User: The target is a type I restriction modification DNA specificity domain-containing protein from Geobacteraceae, possibly just one domain: MLRNTPTIEMGQAVTSSNSWKGAGYAMTIKIVRIQDCADVRPGFSAKSAIVNDPEGTLQVIAAQHITKGEPYRYIEEHSLLISPPKFYEKYLVIAGDILFMSRGINNYAVLVESVPNPAIAPLTFFIIRPKENVLSGYLAWCLNQEMMKAKLNEIRAGAGTPMIPSSSFREISIPLPPLATQKRIAELGRLQMLEKQLLQQLTDATDQLHKAIGKILLSNSIHHKE

The starting design is a 93-residue minibinder: MSKRDKNDKNEKKFKKIKKKLKKAGDDKDDLEDVIEDFGDFMEDLYFQIYKIKIEMIKKFFDDEEGEKIIKKLKKRYKRFMKDFRKIIRKIKK

Predicted structure:
């Protein structure tokens, strides 16, 4: 009997027996493909390494500007300007977009909170623009969940530099709950990311505190031996 | 101040105290000052994390269960902070 309870990714709403007990409600979740809820575009292809041009007018949001587990917010230190290539409009990045790291084995989504206008993203990213019924905070959260990591591992290709094929990525099924639920999940995800940042800062501070304590303890030990 | 702006302020303060540690070398008085500064900085981080957890619980649990969880968390936080401050004082002296 229990083994007949399905876990389904078939584009239909599925009511799970492990619904959110803490929320006091059972969530009915519609299942859709990524291509049905967002526009997915590749980033632009540069012929050579992107080098800052003091005369440039087009901002590039590069991989070194992005941190896994943090939304992206432009800061002056990220200035990286180029002369606009032909048809650069295809690669425009705006607030509310999601940048997805499609290259390598560590694939993750970053919500764009702010960028200069105009700004573009390179080929290392998919530029994901949610459709009207989809909150970008929810979609970014969903793309970073462990079940998504498993799906990405299944479709990753290439022996040298692995990458996520765009066509396979678009066909991945995801849950798409009502907007009210999406909003609650997006806010919880934002708070979870902020908490992890604070915990990392706390870890770093703890390491430095222990370093200082160690110096005092060794100094006291050396002094006493005299 | 937004939570993002608070994070930037934390990074600047951390870098400042880290420089102070480097300059202290093996000087006991300077190291004790650095320990106090990191203790204060960490206390503020613990408080920020505590506030985030309260906010998460309120957004996810808006009923009597949420209130019970918050009450337990507050009690544990207060006890931990009391012990943390005591430890920092002992290390300095």
């Amino acid at each position: 009997m229990l083994r007949n309870t399905p876990t389904i990714e078939m584009g239909q709403a599925v009511t799970s027996s492990n619904s959110w007990k803490g929320a006091g409600y059972a969530m009915t979740i519609k299942i859709v493909r990524i291509q049905d809820c967002a526009d997915v575009r590749p980033g632009f292809s540069a012929k050579s390494a992107i080098v800052n041009d003091p005369e440039g007018t087009l901002q590039v949001i590069a991989a070194q500007h992005i941190t896994k587990g943090e939304p992206y917010r432009y800061i002056e230190e990220h200035s990286l300007l180029i002369s606009p290539p032909k048809f650069y409009e295809k690669y425009l990045v705006i607030a509310g977009d999601i940048l997805f790291m499609s290259r390598g084995i560590n694939n993750y989504a970053v919500l764009v909170e702010s960028v200069p206008n105009p700004a573009i993203a390179p080929l290392t990213f998919f530029i994901i623009r949610p459709k009207e019924n989809v909150l970008s905070g929810y979609l970014a959260w969903c793309l970073n969940q462990e079940m998504m990591k498993a799906k990405l591992n299944e479709i990753r290709a290439g022996a040298g530099t692995p990458m996520i094929p765009s066509s396979s990525f678009r066909e991945i099924s995801i849950p798409l709950p009502p907007l009210a639920t999406q909003k609650r999940i997006a806010e919880l995800g934002r708070l979870q990311m902020l908490e992890k940042q604070l915990l990392q800062q706390l870890t770093d501070a703890t390491d430095q505190l222990h370093k200082a304590i160690g110096k005092i303890l060794l100094s006291n030990s050396i002094h006493h031996k005299e | 101040m937004s939570k993002r702006d608070k994070n930037d302020k934390n990074e600047k303060k951390f870098k400042k105290i880290k420089k102070k540690l480097k300059k202290a070398g093996d000087d006991k008085d300077d190291l004790e000052d650095v320990i106090e500064d990191f203790g204060d900085f960490m206390e503020d981080l613990y408080f920020q994390i505590y506030k985030i957890k309260i906010e998460m619980i309120k957004k996810f649990f808006d009923d009597e269960e949420g209130e019970k969880i918050i009450k337990k968390l507050k009690k544990r936080y207060k006890r931990f902070m009391k012990d943390f401050r005591k430890i920092i004082r002992k290390i300095k002296k």

How does it sit?

Advisor: The structures and outcomes here are all computational predictions, not measurements. The binder's second helix lies along a long target helix, covering a hydrophobic stripe from Leu188 to Ile216. Its first helix runs alongside, hydrogen-bonding to the target's Gln201, and its third reaches the target's Leu209 and Ile213.

User: Take isoleucine in place of the binder's Met42 and glutamate in place of Asp44. Met42 rests against the target's Leu202, Ala205, Thr206 and Leu209, while Asp44 has no lasting contact. Do these edits strengthen or weaken the complex?

Advisor: They are predicted to strengthen it, and this becomes the working design. Ile42 keeps those contacts except Thr206, and Glu44 makes no lasting contact. A stiffer, branched side chain may suit this hydrophobic patch, though neither edit is tested alone.

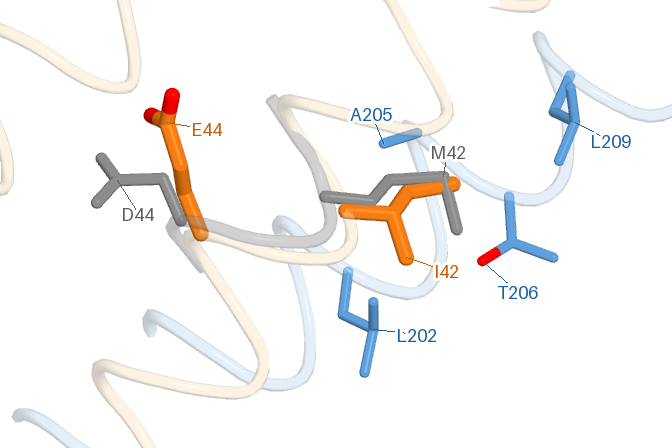
Isoleucine in place of Met42 near the target's Leu202, Ala205, Thr206 and Leu209, with the old side chain gray, the new one orange and target residues blue. Each close-up shows one of several predicted models, with close polar atoms joined by dashes; the text counts only contacts that most of the models share.

User: Arg4 lies against the target's like-charged Arg73 and forms a salt bridge with its Glu113. Is binding impaired by glutamine in place of Arg4?

Advisor: No, it's preserved in the prediction, and the working design stays. Gln4 still touches Arg73, which gains a salt bridge to the binder's Asp5. Losing both a repulsion and the Glu113 attraction may roughly balance out.

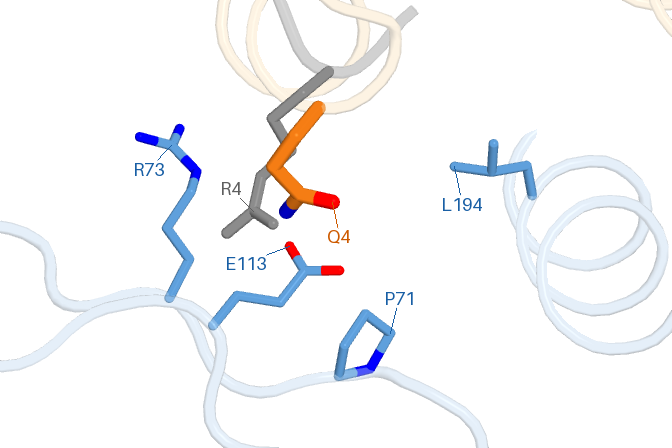
Glutamine in place of Arg4, with the target's Pro71, Arg73, Glu113 and Leu194.

User: Tyr46 leans on the target's Leu202. Is isoleucine in place of Tyr46 a predicted improvement?

Advisor: No, roughly equal, so tyrosine stays. Ile46 also reaches Leu202, suggesting that this contact needs no aromatic ring.

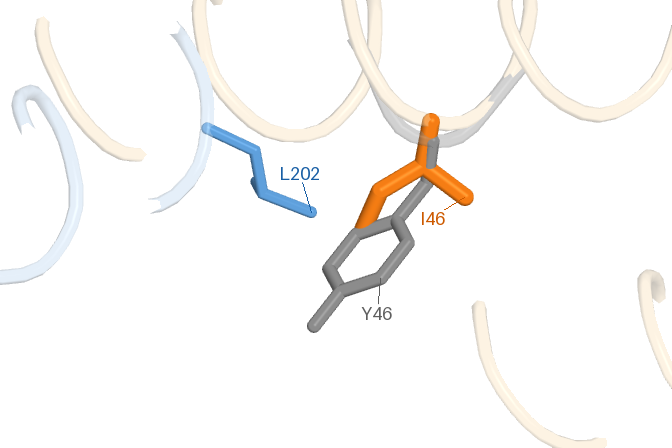
Isoleucine in place of Tyr46, beside the target's Leu202.

User: Lys53 forms a salt bridge with the target's Glu195, and Met56 covers its Leu191 and Gln192. With histidine in place of Lys53 and alanine in place of Met56, does the binder bind more or less avidly?

Advisor: Less avidly, the prediction suggests, so both are dropped. His53 offers Glu195 a hydrogen bond instead of a salt bridge, and Ala56 only grazes Leu191. Lost charge pairing, lost bulk or both could be responsible.

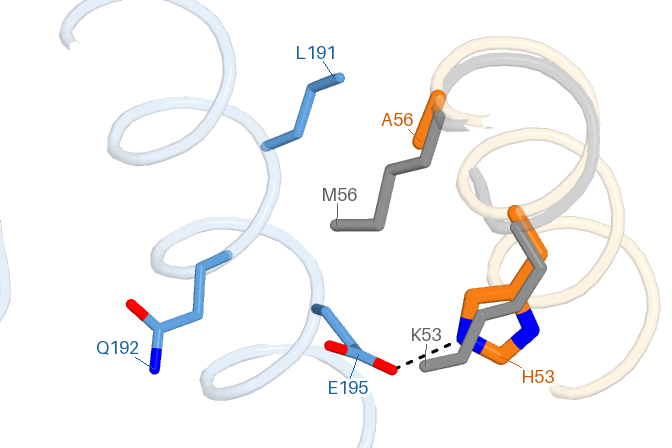
Alanine in place of Met56 and histidine in place of Lys53, with the target's Leu191, Gln192 and Glu195.

User: Asp8 pairs with the target's Arg73, and Ile91 sits against its Ile213. Is binding gained or reduced with serine in place of Asp8 and arginine in place of Ile91?

Advisor: Reduced, as modelled, and neither is kept. Ser8 loses the contact, although the binder's Asp5 takes over the salt bridge. Arg91 only brushes the target's Ile213 and Ile216, hydrophobic neighbors that probably suit a charge poorly.

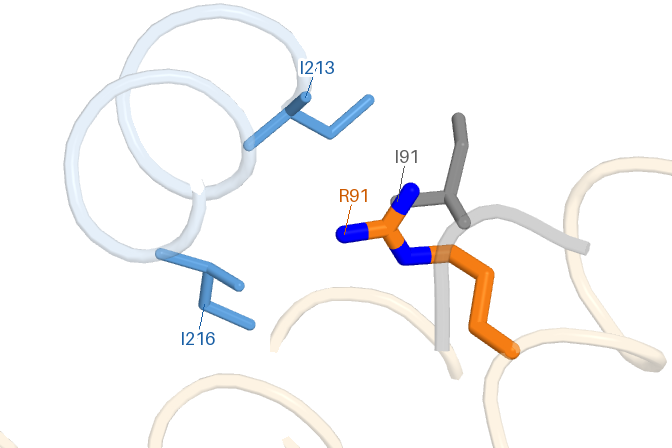
Arginine in place of Ile91 near the target's Ile213 and Ile216, with the old binder overlaid on the new pose.

User: Consider aspartate in place of Glu11, arginine in place of Glu32 and leucine in place of Lys53. The old residues respectively hydrogen-bond to the target's Gln201, graze its Ile216 and pair with its Glu195. Does the complex strengthen or weaken?

Advisor: It is predicted to weaken, so the working design stands. Asp11 and Arg32 keep their predecessors' contacts, and the binder's Lys28 gains a hydrogen bond to the target's Asn220. Leu53 hardly reaches Glu195, making the lost salt bridge a plausible cause, as with histidine.

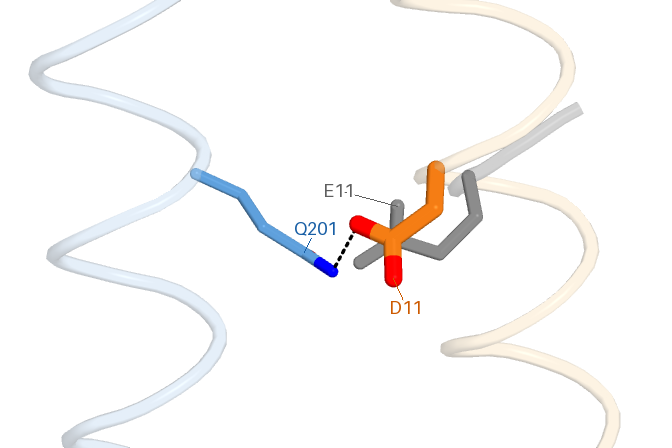
Aspartate in place of Glu11, beside the target's Gln201.

User: Glu55 touches the target's Leu191 and pairs with its Arg190, but lies near its like-charged Glu187. Is binding impaired by lysine in place of Glu55?

Advisor: No, predicted binding holds level, and glutamate stays. Lys55 keeps Leu191 while shedding both the attraction and the repulsion, which may cancel. The binder's Asp8 also loses its bridge to the target's Arg73.

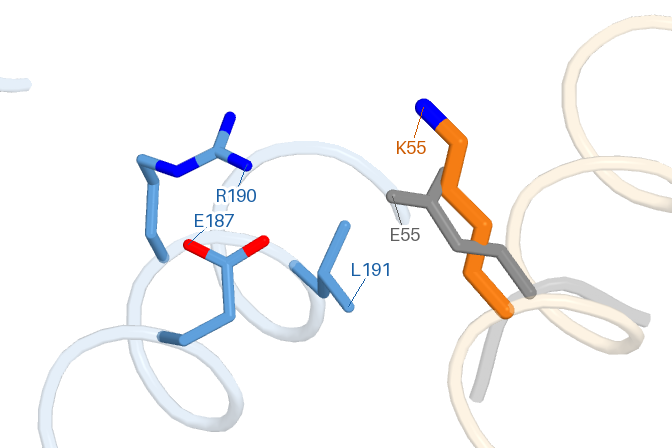
Lysine in place of Glu55, with the target's Glu187, Arg190 and Leu191.

User: Glu32 skims the target's Ile216, and Phe38 lies over its Ala205, Gln208 and Leu209. Do aspartate in place of Glu32 and valine in place of Phe38 improve on the working design?

Advisor: No, they are predicted to be about equal and aren't kept. Asp32 still skims Ile216, and Val38 retains Ala205 and Leu209. Elsewhere, the binder's Asn7 gains a hydrogen bond to the target's Gln197 and Asp8 loses its bridge. The large ring seems dispensable.

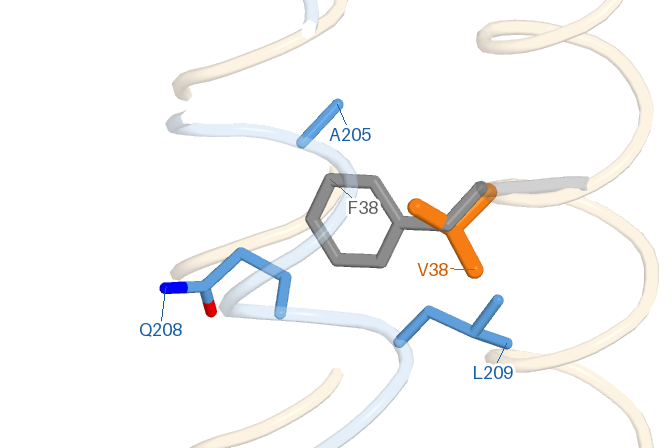
Valine in place of Phe38, with the target's Ala205, Gln208 and Leu209.

User: Starting from the same contacts, does leucine in place of Phe38, with arginine in place of Glu55, make binding more or less avid?

Advisor: Apparently neither; modelled binding looks unchanged, and the working design stays. Leu38 touches the same residues as phenylalanine. Arg55 keeps the target's Leu191 but now has a like-charged neighbor in Arg190. Both positions appear tolerant.

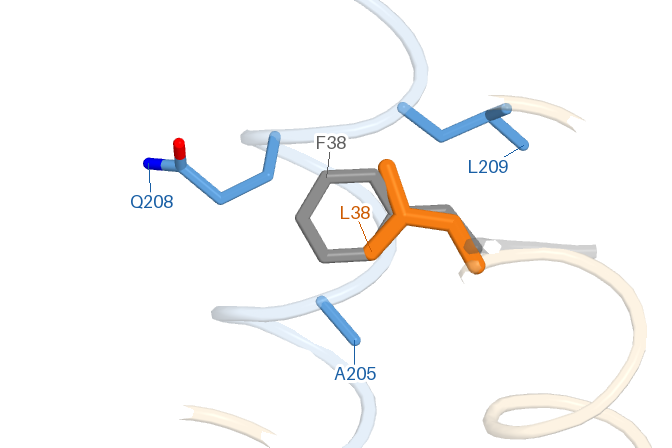
Leucine in place of Phe38, with the target's Ala205, Gln208 and Leu209.

User: Lys59 lies against the target's Glu187. Is binding gained or reduced with isoleucine in place of Lys59?

Advisor: Gained, in the prediction, and this becomes the working design. Ile59 keeps Glu187, adds the target's Leu188 and hydrogen-bonds through its backbone to the target's Arg184. Covering more of the hydrophobic stripe probably helps, even though the binder's Asp8 bridge and Glu11 hydrogen bond disappear.

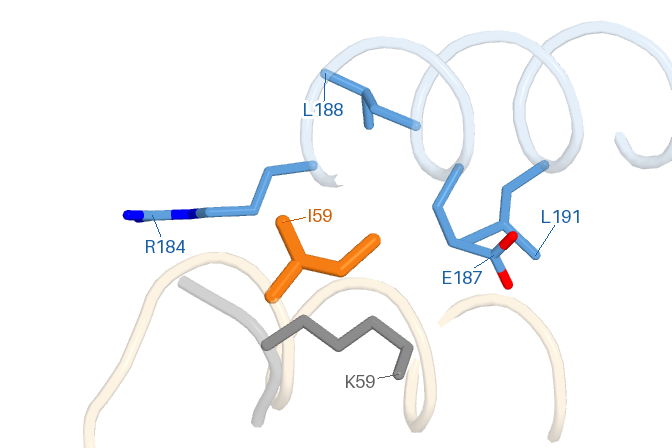
Isoleucine in place of Lys59, with the target's Arg184, Glu187, Leu188 and Leu191.

User: Leu31 nestles against the target's Ala212, Lys215 and Ile216, and Met56 against its Leu188, Leu191 and Gln192. Do methionine in place of Leu31 and alanine in place of Met56 strengthen or weaken the complex?

Advisor: They weaken the predicted complex and are dropped. Met31 keeps the same partners, but Ala56 scarcely reaches the leucines, and the binder's Leu21 loses the target's Gln208. Alanine again looks too short, though it is never tested alone.

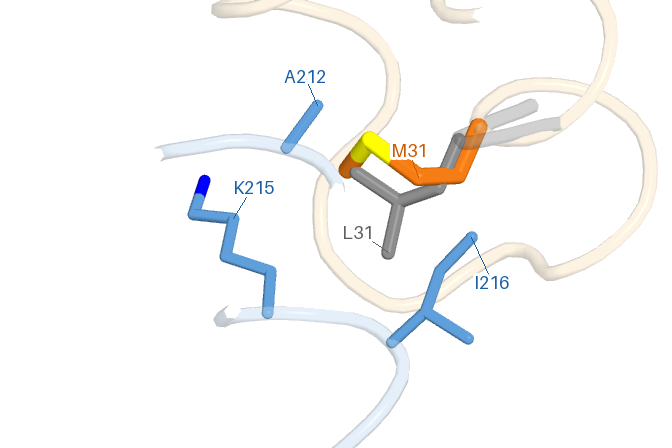
Methionine in place of Leu31, with the target's Ala212, Lys215 and Ile216.

User: Asp26, in a binder loop, brushes the target's Lys215 and Ser219, while Leu45 presses against its Gln201 and Leu202. Is binding impaired by glycine in place of Asp26 and glutamine in place of Leu45?

Advisor: Yes, predicted binding is severely impaired, and neither is kept. Gly26 only brushes Ser219, Gln45 retains just Leu202, and the binder's Asn10 loses its hydrogen bond to Gln201. A polar amide in the hydrophobic center is probably costly, though glycine could also loosen the loop.

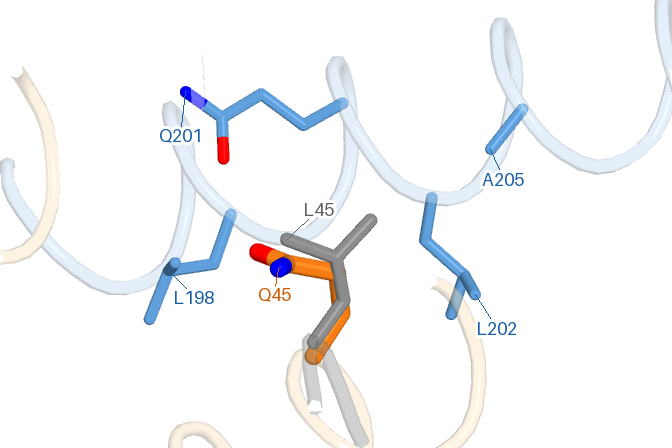
Glutamine in place of Leu45, with the target's Leu198, Gln201, Leu202 and Ala205.

User: Consider leucine in place of Glu11, aspartate in place of Glu32 and methionine in place of Ile52. The glutamates currently graze the target's Gln201 and Ile216 respectively, and Ile52 fits among its Leu191, Leu194, Glu195 and Leu198. Is this a predicted improvement?

Advisor: No, a large step backward, so the working design stands. Each new residue keeps the same partners, though the binder's Met56 loses the target's Gln192. The contacts don't explain so large a drop.

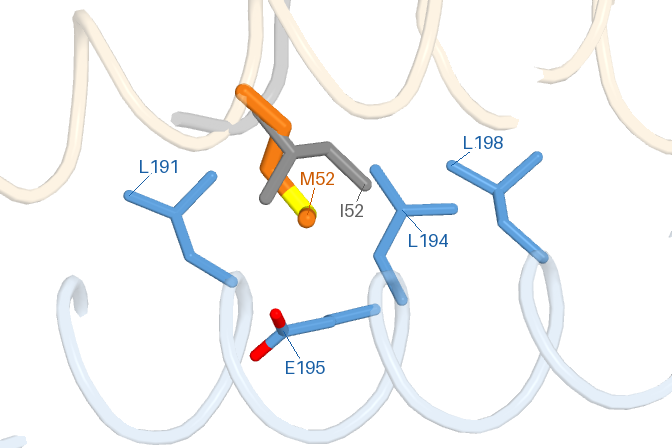
Methionine in place of Ile52, with the target's Leu191, Leu194, Glu195 and Leu198.

User: Phe38 now touches the target's Gln208 and Leu209, Met56 its Leu188, Leu191 and Gln192, and Phe60 its Leu188. With asparagine in place of Phe38, glutamine in place of Met56 and leucine in place of Phe60, is binding more or less avid?

Advisor: More avid, by prediction, making this the working design. Asn38 keeps its neighbors and hydrogen-bonds to the target's Gln208 and Ala205 backbone. Gln56 still covers both leucines and hydrogen-bonds to the target's Glu195, while Leu60 moves to the target's Trp20. The binder's Lys18 and Leu21 lose Gln208. Adding hydrogen bonds while retaining packing may explain the gain, but no single edit can be credited.

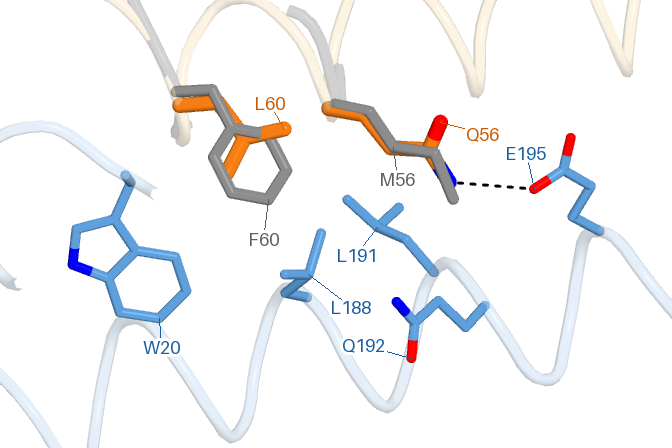
Glutamine in place of Met56 and leucine in place of Phe60, with the target's Trp20, Leu188, Leu191, Gln192 and Glu195.

User: Ser2 has no lasting contact, Asn10 hydrogen-bonds to the target's Gln201, and Leu31 meets its Ala212, Lys215 and Ile216. Is binding gained or reduced with aspartate in place of Ser2, histidine in place of Asn10 and glutamate in place of Leu31?

Advisor: Reduced, as computed, so all are dropped. Neither Asp2 nor His10 holds a contact. Glu31 forms a salt bridge with Lys215 but leaves Ala212 to the binder's Val34. The pose shifts, and the binder's Lys3 loses the target's Leu194. The new bridge seemingly cannot repay the lost packing and hydrogen bond.

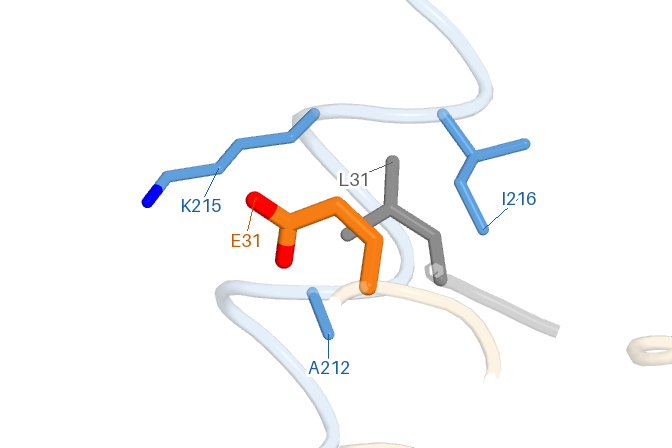
Glutamate in place of Leu31, with the target's Ala212, Lys215 and Ile216.

User: Leu21 rests on the target's Lys211 and Ala212. Does glutamate in place of Leu21 strengthen or weaken the complex?

Advisor: Neither, in the prediction, so leucine stays. Glu21 pairs with the target's Lys215 and hydrogen-bonds to its Gln208. However, the binder's Asn38 loses its own bond to Gln208 and Leu31 loses Ala212, so gains and losses may cancel.

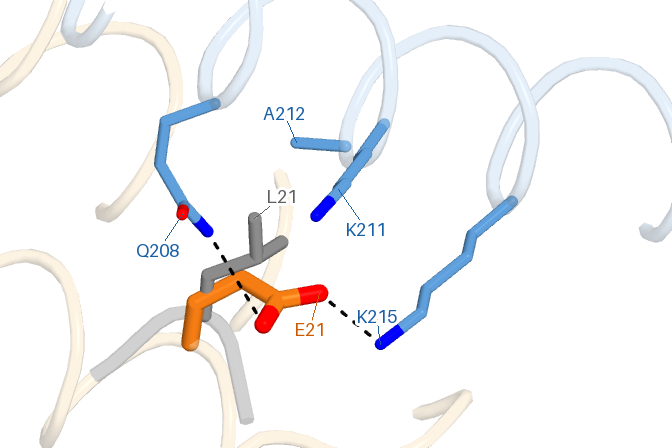
Glutamate in place of Leu21, with the target's Gln208, Lys211, Ala212 and Lys215.

User: Which design is best overall?

Advisor: The one carrying Asn38, Ile42, Glu44, Gln56, Ile59 and Leu60. It is predicted to bind far better than the start, with a confidently modelled interface: MSKRDKNDKNEKKFKKIKKKLKKAGDDKDDLEDVIEDNGDFIEELYFQIYKIKIEQIKILFDDEEGEKIIKKLKKRYKRFMKDFRKIIRKIKK

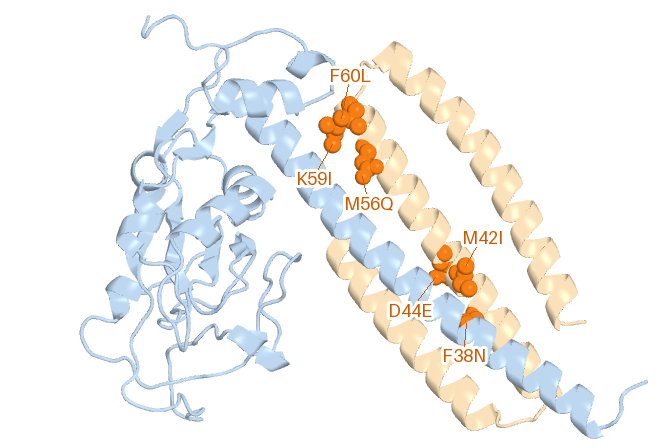
The whole final complex, with the target pale blue, the binder pale orange and side chains that differ from the start as orange spheres.

User: What does this target want from a binder?

Advisor: The predictions favor hydrophobic side chains along the target's long helix, at binder positions 31, 35, 42, 45, 49, 52 and 59, supported by Ile88 and Ile91. Isoleucine at 59 is the only gain traced to a single edit. Around that core, they favor Lys53 paired with the target's Glu195, a side chain at 56 long enough to cover its Leu188 and Leu191, and hydrogen bonds to its Gln201. Asn38 and Gln56, alongside Leu60, suggest that amides fit where they find hydrogen-bond partners. Positions 4, 21, 38, 46 and 55 tolerate the alternatives tried.

The predictions disfavor designs that shrink 56 to alanine, replace Lys53, or put polar or charged residues at 31, 45 or 91, and they urge caution with methionine at 52. Each of those warnings comes from combined edits, so the individual blame is inferred.